# Editing an antibody against a DUF11 protein

The target is a DUF11 domain-containing protein from Alcaligenaceae.

Target sequence: MRREPKTLVPGSTLGTSAAVLYSVPAGTVTTISAMTVTNTTVGVEDVTVYLVPPGGTADATNSVLWERNLAPGESRIVGEAIAQTLRTGSAIQAKASVAAGVNMVASGYETVS

Starting antibody Fv, with heavy (HC) and light (LC) chains each numbered sequentially: VH: EVQLVESGGGLVQPGGSLRLSCAASEFTISSYRMSWVRQAPGKGLEWVSVIYEDGFTFYADSVKGRFTISRDSSKNTLYLQMNSLRAEDTAVYYCARARYGSGLDYWGQGTLVTVSS VL: DIQMTQPPSPLFASVGDRVTITCRASQSIEYSLAWYQQKPGKAPKLLIYKASTLESGVPSRFSGSGSETEFTLTISSLQPDDFATYYCQQNYNYPRTFGQGTKVEIK

Co-folded model of the target and the binder:
């Protein structure tokens, strides 16, 4: 059993539809240790974050941050995602109210058996 | 031009059922959030229900368990199934569209539902 | 549920006046507020969303401001077409809720 610190989401720009930003590799359990979203636009934008179970679809039942505002230039720690455990086949997905200008950075640990 | 046309309103007795339709043109309804909003005669606006692009739904407490929002992508039509109707459900029912992060940017003209014995 | 409160109707004004309509939320809704205009016998029309963003096609005399719990719709120079009822709506939590409406009437 090996636990490795990992960049889970290496600075991805969010689109307007829920999209996979990180998939838990085979034989792996992931713990999220940090997640930050930043709005780099001049307008108020929304962000939605999902922790999708294996074989699932991103929806309200698996969202940890639902339609929350980011002011222009605001960075927000997504505390709701920190310490969550993602089993093999789970995914981090997210979207924003603008096609470019909201990003995510996330880090954690992968435990491989 | 984006258009939403409601139909299916009418007079119904308490305890009865009615299905409202909202035909959409110039956009695909499954690509947007679709909502029902109602307005009792002489009163303000009341949100009723929403269906999200992914099919997830929310309802106002006053209609939960009695009303069902749905859509048929092949007909580009939104529905509101209303069961166990009560006098307080009497209103003009609007369907409306929203993009993520926006308000209700297009509305139909409404259909009147009257619940009366 | 989040209650949205608007001032009592009607609000009397003359063409050319600067008109302000307030809206208060019972708890913080950040910037998740929309403003709608409704004329008798017509469906509502979206004016403002995210508290201050003007919807495409809406005249620039309309503006919105505020955050958290206190919000304002401003009409910089009232036109004859602006006599209507104005509703605020929060988009922060479910159920979505509207204010009671503020009717702008000719003085």
């Amino acid at each position: 059993m090996r636990r490795e610190p990992k960049t889970l989401v290496p600075g991805s720009t969010l689109g307007t539809s829920a999209a996979v930003l990180y998939s838990v590799p085979a034989g792996t359990v992931t713990t999220i240790s940090a997640m930050t979203v930043t709005n780099t636009t001049v307008g108020v934008e929304d962000v939605t974050v999902y922790l999708v179970p294996p074989g699932g679809t991103a929806d309200a039942t698996n969202s940890v941050l639902w339609e929350r505002n980011l002011a222009p230039g605001e960075s927000r720690i997504v505390g709701e995602a920190i310490a969550q455990t993602l089993r093999t086949g789970s995914a981090i997905q997210a979207k924003a109210s603008v096609a470019a200008g909201v990003n995510m950075v996330a880090s954690g640990y992968e435990t491989v058996s | 031009e984006v258009q939403l046309v409601e139909s299916g309103g009418g007079l119904v007795q308490p305890g009865g059922s009615l299905r409202l339709s909202c035909a959409a043109s110039e956009f695909t309804i499954s690509s947007y959030r679709m909502s029902w909003v109602r307005q009792a005669p002489g009163k303000g606006l009341e949100w009723v229900s929403v269906i999200y692009e992914d099919g997830f739904t929310f309802y106002a407490d006053s209609v939960k368990g009695r009303f069902t929002i749905s859509r048929d992508s092949s007909k580009n039509t939104l529905y509101l199934q209303m069961n166990s109707l009560r006098a307080e459900d009497t209103a003009v029912y609007y369907c409306a569209r929203a993009r993520y992060g926006s308000g209700l940017d297009y509305w139909g003209q409404g259909t009147l539902v009257t619940v009366s014995s | 549920d989040i209650q949205m409160t608007q001032p009592p109707s009607p609000l009397f004004a003359s063409v050319g006046d600067r008109v302000t309509i307030t809206c208060r939320a019972s708890q913080s809704i950040e910037y998740s507020l929309a403003w709608y205009q409704q004329k008798p016998g017509k469906a509502p029309k979206l004016l403002i969303y995210k508290a201050s963003t003007l919807e495409s096609g809406v005249p620039s005399r309309f503006s919105g401001s505020g955050s958290e719990t206190e919000f304002t719709l401003t009409i910089s120079s009232l036109q004859p077409d602006d006599f209507a009822t104005y509703y605020c709506q929060q988009n922060y939590n479910y159920p979505r809720t509207f204010g009671q409406g503020t009717k702008v009437e000719i003085k």

All structures here are computer models, and the effects on binding are predicted from them, not measured.

1. LC Glu30 to Gly is paired with LC Tyr31 to His. Both original residues hydrogen-bond to target Asn69, and the tyrosine also lies against target Val44 and Ala71. Predicted binding is much weaker than for the parent, the starting design. No reliable pose emerges, perhaps because both edits disturb the hold on Asn69.

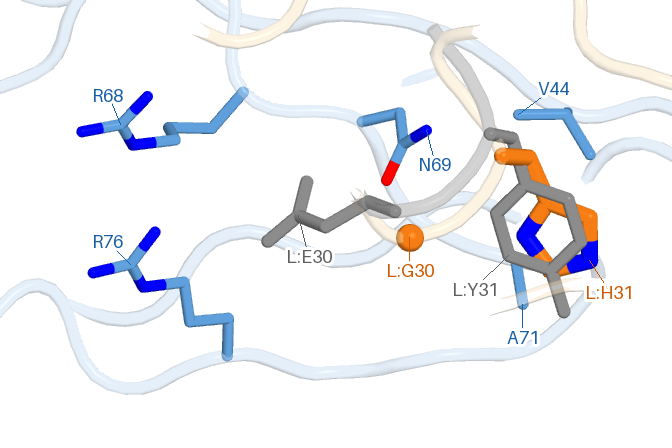
LC Glu30 to Gly and LC Tyr31 to His near target Val44, Asn69 and Ala71, with old side chains gray, new ones orange and target residues blue. The close-ups each come from a single predicted structure, whose polar contacts are dashed; the description keeps to bonds found in a majority of the models.

2. HC Phe58 to Tyr changes a residue with no steady target contact, while LC Tyr31 to Leu replaces the ring beside target Val44, Asn69 and Ala71. The variant is predicted to bind far more weakly, with no dependable pose. Leucine is hydrophobic, but may be a poor substitute for a flat aromatic face.

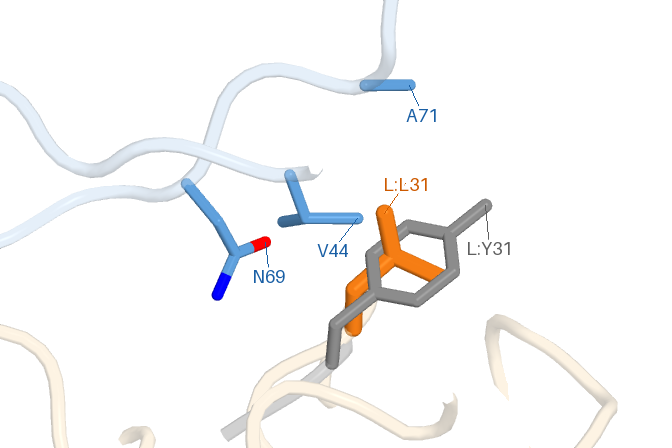
LC Tyr31 to Leu, with target Val44, Asn69 and Ala71.

3. HC Gly101 to Ser adds a side chain where glycine grazes target Asp46 and Ser97, and LC Asn93 to Gln lengthens a residue hydrogen-bonded to target Arg68. Predicted binding drops sharply. The serine bonds to Asp46 and touches target Glu67, but the glutamine loses Arg68, and LC Lys50 loses its bond to the target Val44 backbone. The new contacts apparently cannot compensate.

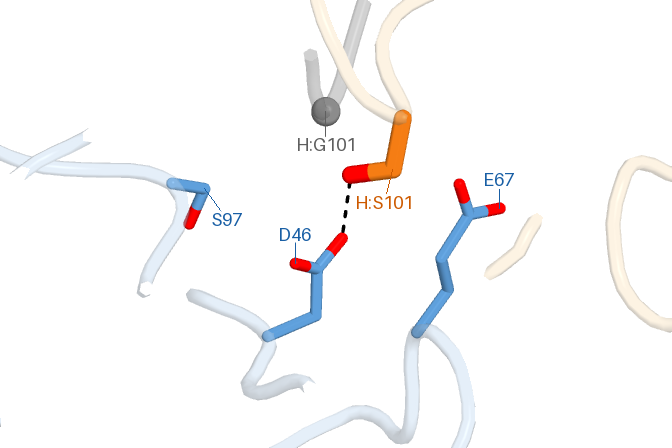
HC Gly101 to Ser, with target Asp46, Glu67 and Ser97.

4. HC Tyr100 to Asn comes with LC Tyr31 to Glu, beside target Asn69. HC Tyr100 rests against target Asp46, Glu67, Lys95, Ala96 and Ser97 and hydrogen-bonds to Thr48. The pair is predicted to impair binding severely. The pose is uncertain, plausibly because smaller polar groups cannot cover what the two rings did.

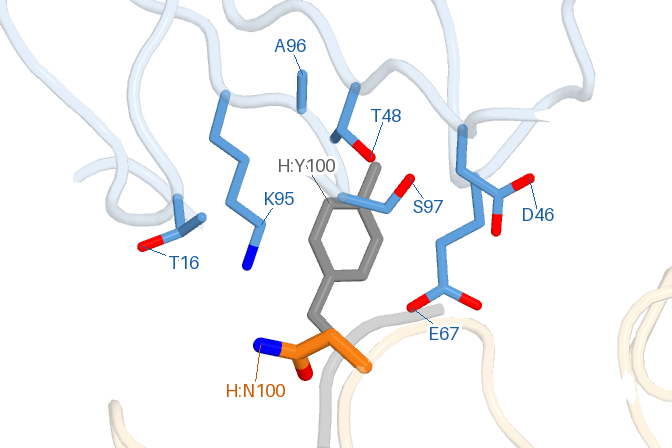
HC Tyr100 to Asn overlaid on the parent's pose, with target Asp46, Thr48, Glu67 and Lys95.

5. HC Tyr52 to Phe and LC Arg96 to Thr alter two partners of target Glu67. The tyrosine hydrogen-bonds to it and touches target Trp66, while the arginine forms a salt bridge. Predicted binding is essentially unchanged, and the parent stays. The phenylalanine keeps Trp66, but neither new residue holds Glu67. Those links look dispensable here, possibly because HC Arg33 also pairs with that glutamate.

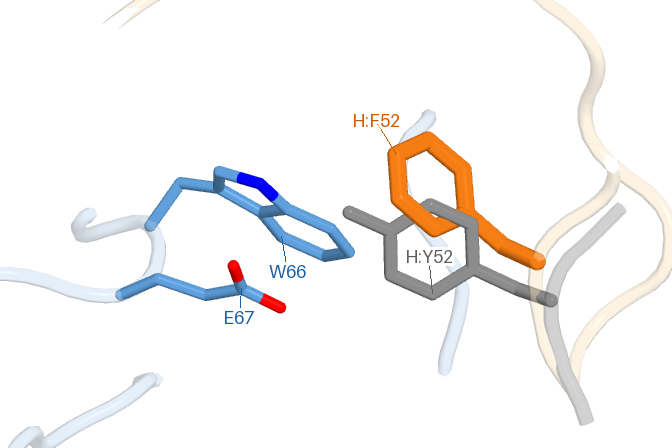
HC Tyr52 to Phe, with target Trp66 and Glu67.

6. HC Asp54 to Asn neutralizes a residue touching target Asp59, and LC Arg96 to Tyr replaces the salt bridge partner of target Glu67. This variant is predicted to bind worse. The asparagine still touches Asp59, while the tyrosine only brushes Glu67. Variant 5 tolerated losing that bridge, so the contacts leave the decline unexplained.

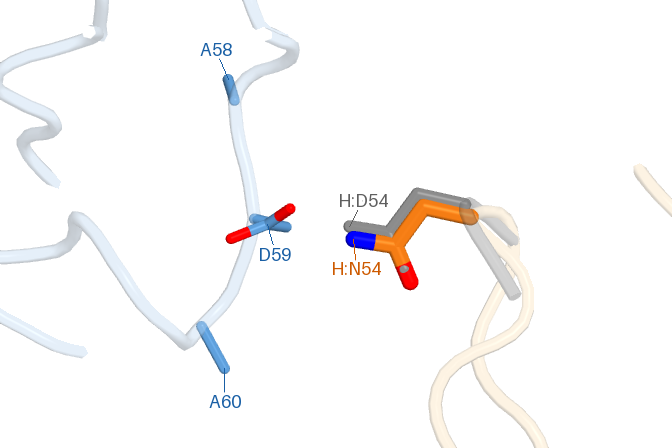
HC Asp54 to Asn, with target Ala58, Asp59 and Ala60.

7. HC Phe56 to Arg replaces a ring lying on target Ala60 and Thr61. LC Tyr92 to Gln replaces another, which rests on target Arg68 and bonds to it through the binder's backbone. Predicted binding is greatly reduced, and the model settles on no clear pose. Losing the aromatic surface against Arg68 may contribute.

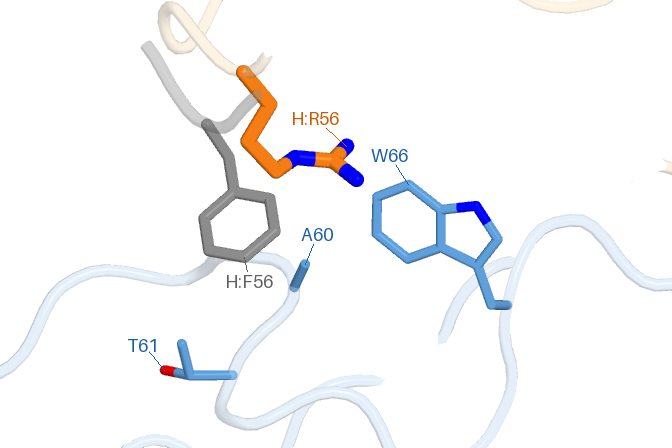
HC Phe56 to Arg, with target Ala60, Thr61 and Trp66.

8. HC Phe56 to Trp enlarges the ring at target Ala60 and Thr61, and HC Gly101 to Tyr adds one near target Asp46 and Ser97. The antibody is predicted to bind much worse. Without a trustworthy pose, crowding is only a guess.

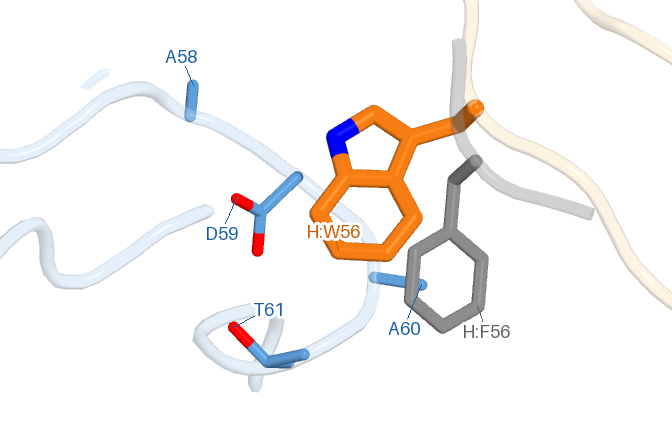
HC Phe56 to Trp, with target Asp59, Ala60 and Thr61.

9. HC Gly101 to Arg puts a positive charge where glycine skims target Asp46, while LC Arg96 to Lys keeps the charge that pairs with target Glu67. Predicted binding is far weaker, with no convincing pose. Complementary charge may count for little if position 101 lacks room.

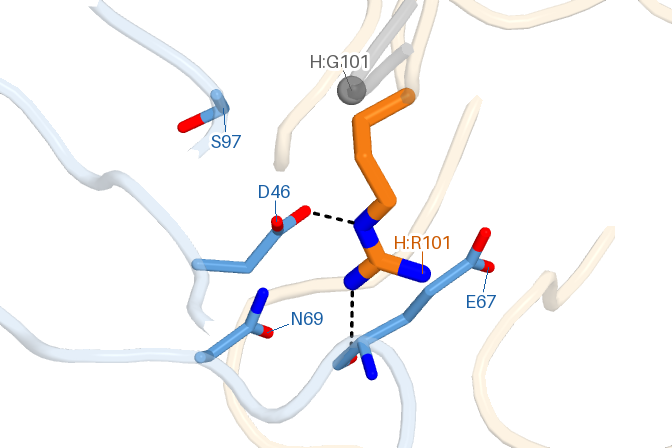
HC Gly101 to Arg, with target Asp46, Glu67 and Ser97.

10. HC Gly101 to Pro, near target Asp46 and Ser97, accompanies LC Tyr92 to Lys, on target Arg68. Together they are predicted to impair binding heavily, and the pose is unresolved. Proline may distort the loop, and lysine could repel Arg68.

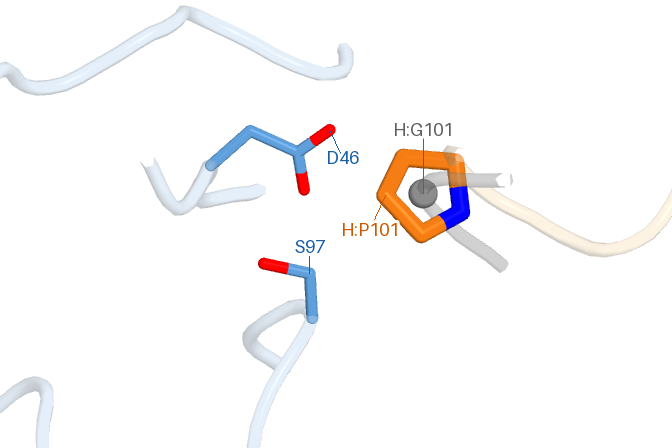
HC Gly101 to Pro, with target Asp46 and Ser97.

11. HC Glu53 to Asp shortens a residue with no stable target contact, and HC Tyr100 to Phe removes the hydroxyl from the residue bonded to target Thr48. The variant is predicted to bind more tightly and becomes the parent. The aspartate just reaches target Lys95. The phenylalanine gives up the Thr48 bonds, keeps the other packing and adds target Val47. The ring seems to matter more than its hydroxyl, though either edit could supply the gain.

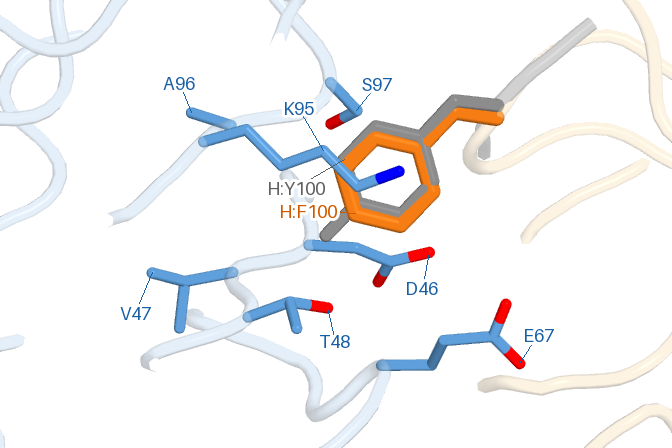
HC Tyr100 to Phe, with target Asp46, Val47, Thr48 and Lys95.

12. HC Phe100 to Leu changes that same ring. LC Lys50 to Ala trims a side chain that forms a salt bridge with target Glu45 and hydrogen bonds with target Ser97 and the Val44 backbone. Predicted binding is much weaker. No firm pose is found, probably because packing and polar anchors go together.

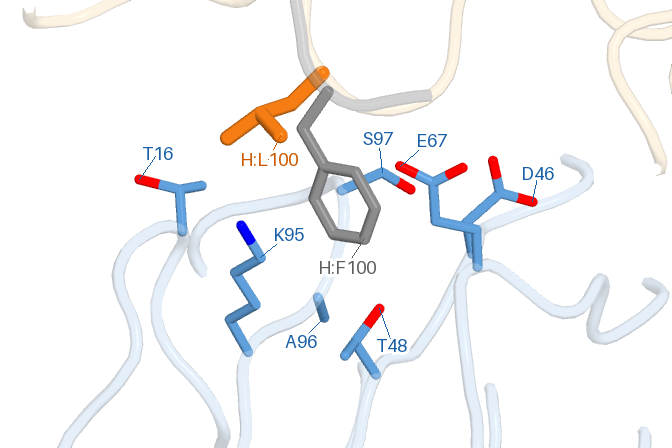
HC Phe100 to Leu overlaid on the parent's pose, with target Asp46, Glu67, Lys95 and Ser97.

13. HC Gly101 to Tyr, beside target Asp46 and Ser97, now joins LC Arg96 to Trp, at the salt bridge with target Glu67. This combination is predicted to bind far worse and yields no reliable pose. Both bulky rings may struggle to fit.

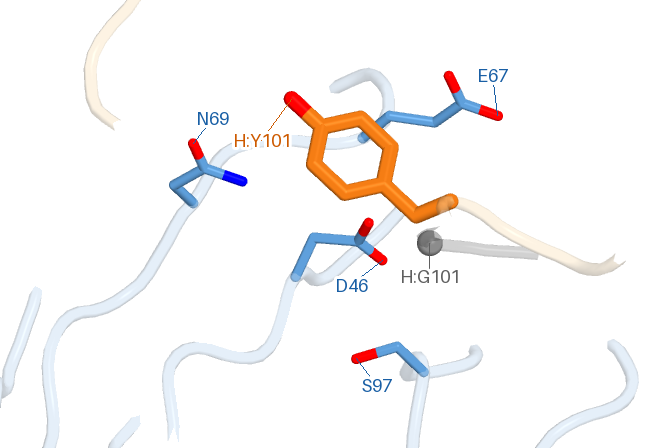
HC Gly101 to Tyr, with target Asp46, Glu67 and Ser97.

14. HC Phe56 to Asp swaps the ring on target Ala60 and Thr61 for a small acid, and LC Tyr94 to Phe changes a residue with no lasting target contact. Predicted binding is improved, making this the new parent. The aspartate touches Ala60 and hydrogen-bonds to its backbone, while the phenylalanine grazes target Trp66. LC Glu30 also regains a bond to the target Asn69 backbone. These gains may outweigh like charges sitting close together: HC Asp56 with target Asp59, and HC Arg33 with target Lys95.

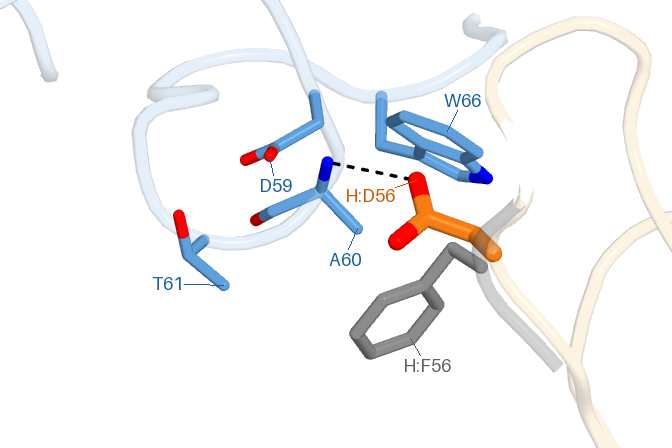
HC Phe56 to Asp, with target Asp59, Ala60 and Thr61.

15. HC Phe100 to Leu, at the patch around target Lys95, is combined with LC Tyr92 to Glu, on target Arg68. Predicted binding is greatly reduced. The leucine touches target Thr16, Lys95 and Ser97 but loses Asp46, Glu67 and Ala96. The glutamate forms no salt bridge with Arg68 and merely brushes target Asn69, where neighboring contacts rearrange. Both sites appear to prefer a ring.

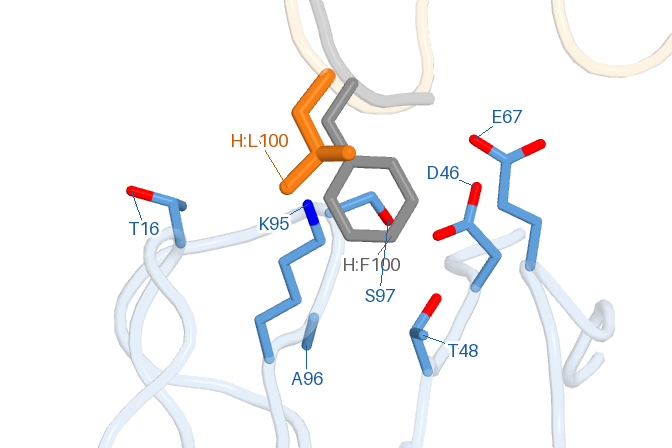
HC Phe100 to Leu, with target Thr16, Asp46, Lys95 and Ser97.

16. HC Asp56 to Lys reverses the charge of the residue bonded to target Ala60, and LC Arg96 to His alters the partner of target Glu67. The result is predicted to bind far more weakly. The lysine touches Ala60 without pairing with target Asp59, and HC Asp54 takes over the backbone bond. Both the histidine and HC Tyr52 lose Glu67, though similar losses were tolerated in variant 5, so the cause is unclear.

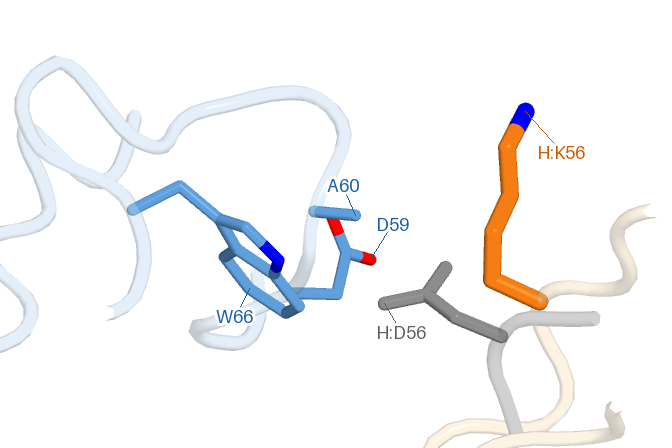
HC Asp56 to Lys, with target Asp59, Ala60 and Trp66.

17. HC Asp53 to Glu restores the starting residue at a light contact with target Lys95, while LC Tyr31 to Glu replaces the ring on target Val44, Asn69 and Ala71. Predicted binding falls steeply, with no clear pose. The starting design accommodates HC Glu53, so losing the tyrosine is the likelier cause.

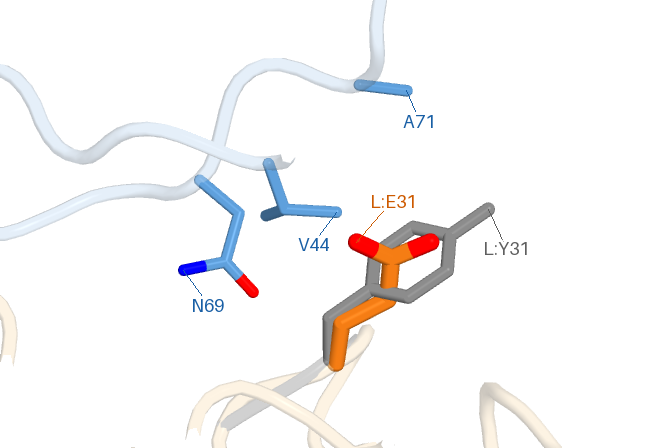
LC Tyr31 to Glu overlaid on the parent's pose, with target Val44, Asn69 and Ala71.

18. HC Phe100 to Tyr returns the hydroxyl to the ring on target Asp46 and Lys95, and LC Ser32 to Phe replaces a residue whose backbone and side chain both bond to target Asn69. The edits are predicted to impair binding badly, leaving the pose uncertain. HC Tyr100 fits in the starting design, so suspicion falls on the bulky phenylalanine, which cannot make serine's side-chain bond.

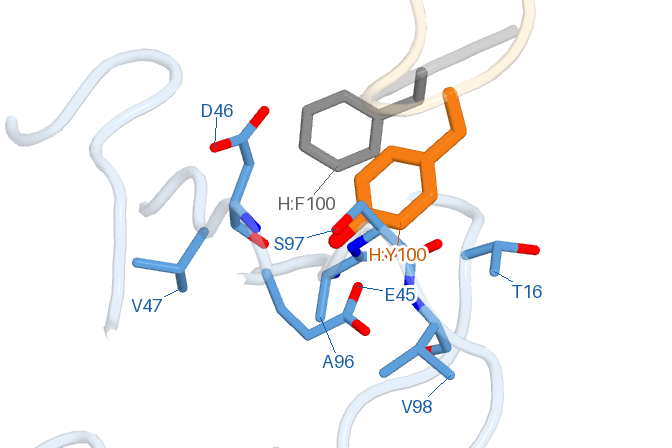
HC Phe100 to Tyr overlaid on the parent's pose, with target Asp46, Val47, Ala96 and Ser97.

The best design is variant 14, which is predicted to bind much better than the start. It carries HC Glu53 to Asp, HC Phe56 to Asp, HC Tyr100 to Phe and LC Tyr94 to Phe, and its interface is modelled with confidence.

Final sequence: VH: EVQLVESGGGLVQPGGSLRLSCAASEFTISSYRMSWVRQAPGKGLEWVSVIYDDGDTFYADSVKGRFTISRDSSKNTLYLQMNSLRAEDTAVYYCARARFGSGLDYWGQGTLVTVSS VL: DIQMTQPPSPLFASVGDRVTITCRASQSIEYSLAWYQQKPGKAPKLLIYKASTLESGVPSRFSGSGSETEFTLTISSLQPDDFATYYCQQNYNFPRTFGQGTKVEIK

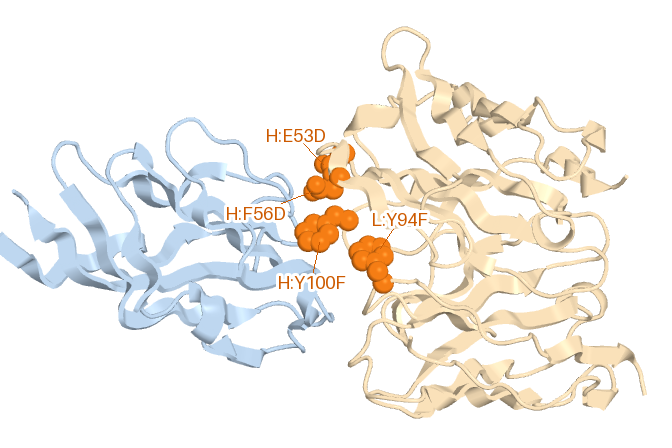
The final complex, with the target pale blue, the binder pale orange and side chains that differ from the start as orange spheres.

What does this target want? Every edit was tested in a pair, so individual preferences remain inferences. The predictions favor three aromatic contacts: HC Phe100 across target Asp46, Glu67 and Lys95 to Ser97, LC Tyr31 over target Val44, Asn69 and Ala71, and LC Tyr92 against target Arg68.

Around those rings, they favor polar partners: LC Glu30 and LC Ser32 for target Asn69, LC Asn93 for target Arg68, and a small acid at HC 56 for the target Ala60 backbone. The best design also keeps LC Lys50 against target Val44, now paired with Asp46, and HC Tyr52 on target Trp66. HC Arg33 and LC Arg96 both form salt bridges with target Glu67, although the latter appears expendable in one pairing.

The predictions argue against replacing the three rings with aliphatic or polar residues, adding bulk at LC 32, or choosing a charge simply because its opposite is nearby. They also favor leaving HC Gly101 alone: it makes little contact, yet every variant that changes it is predicted to bind far worse.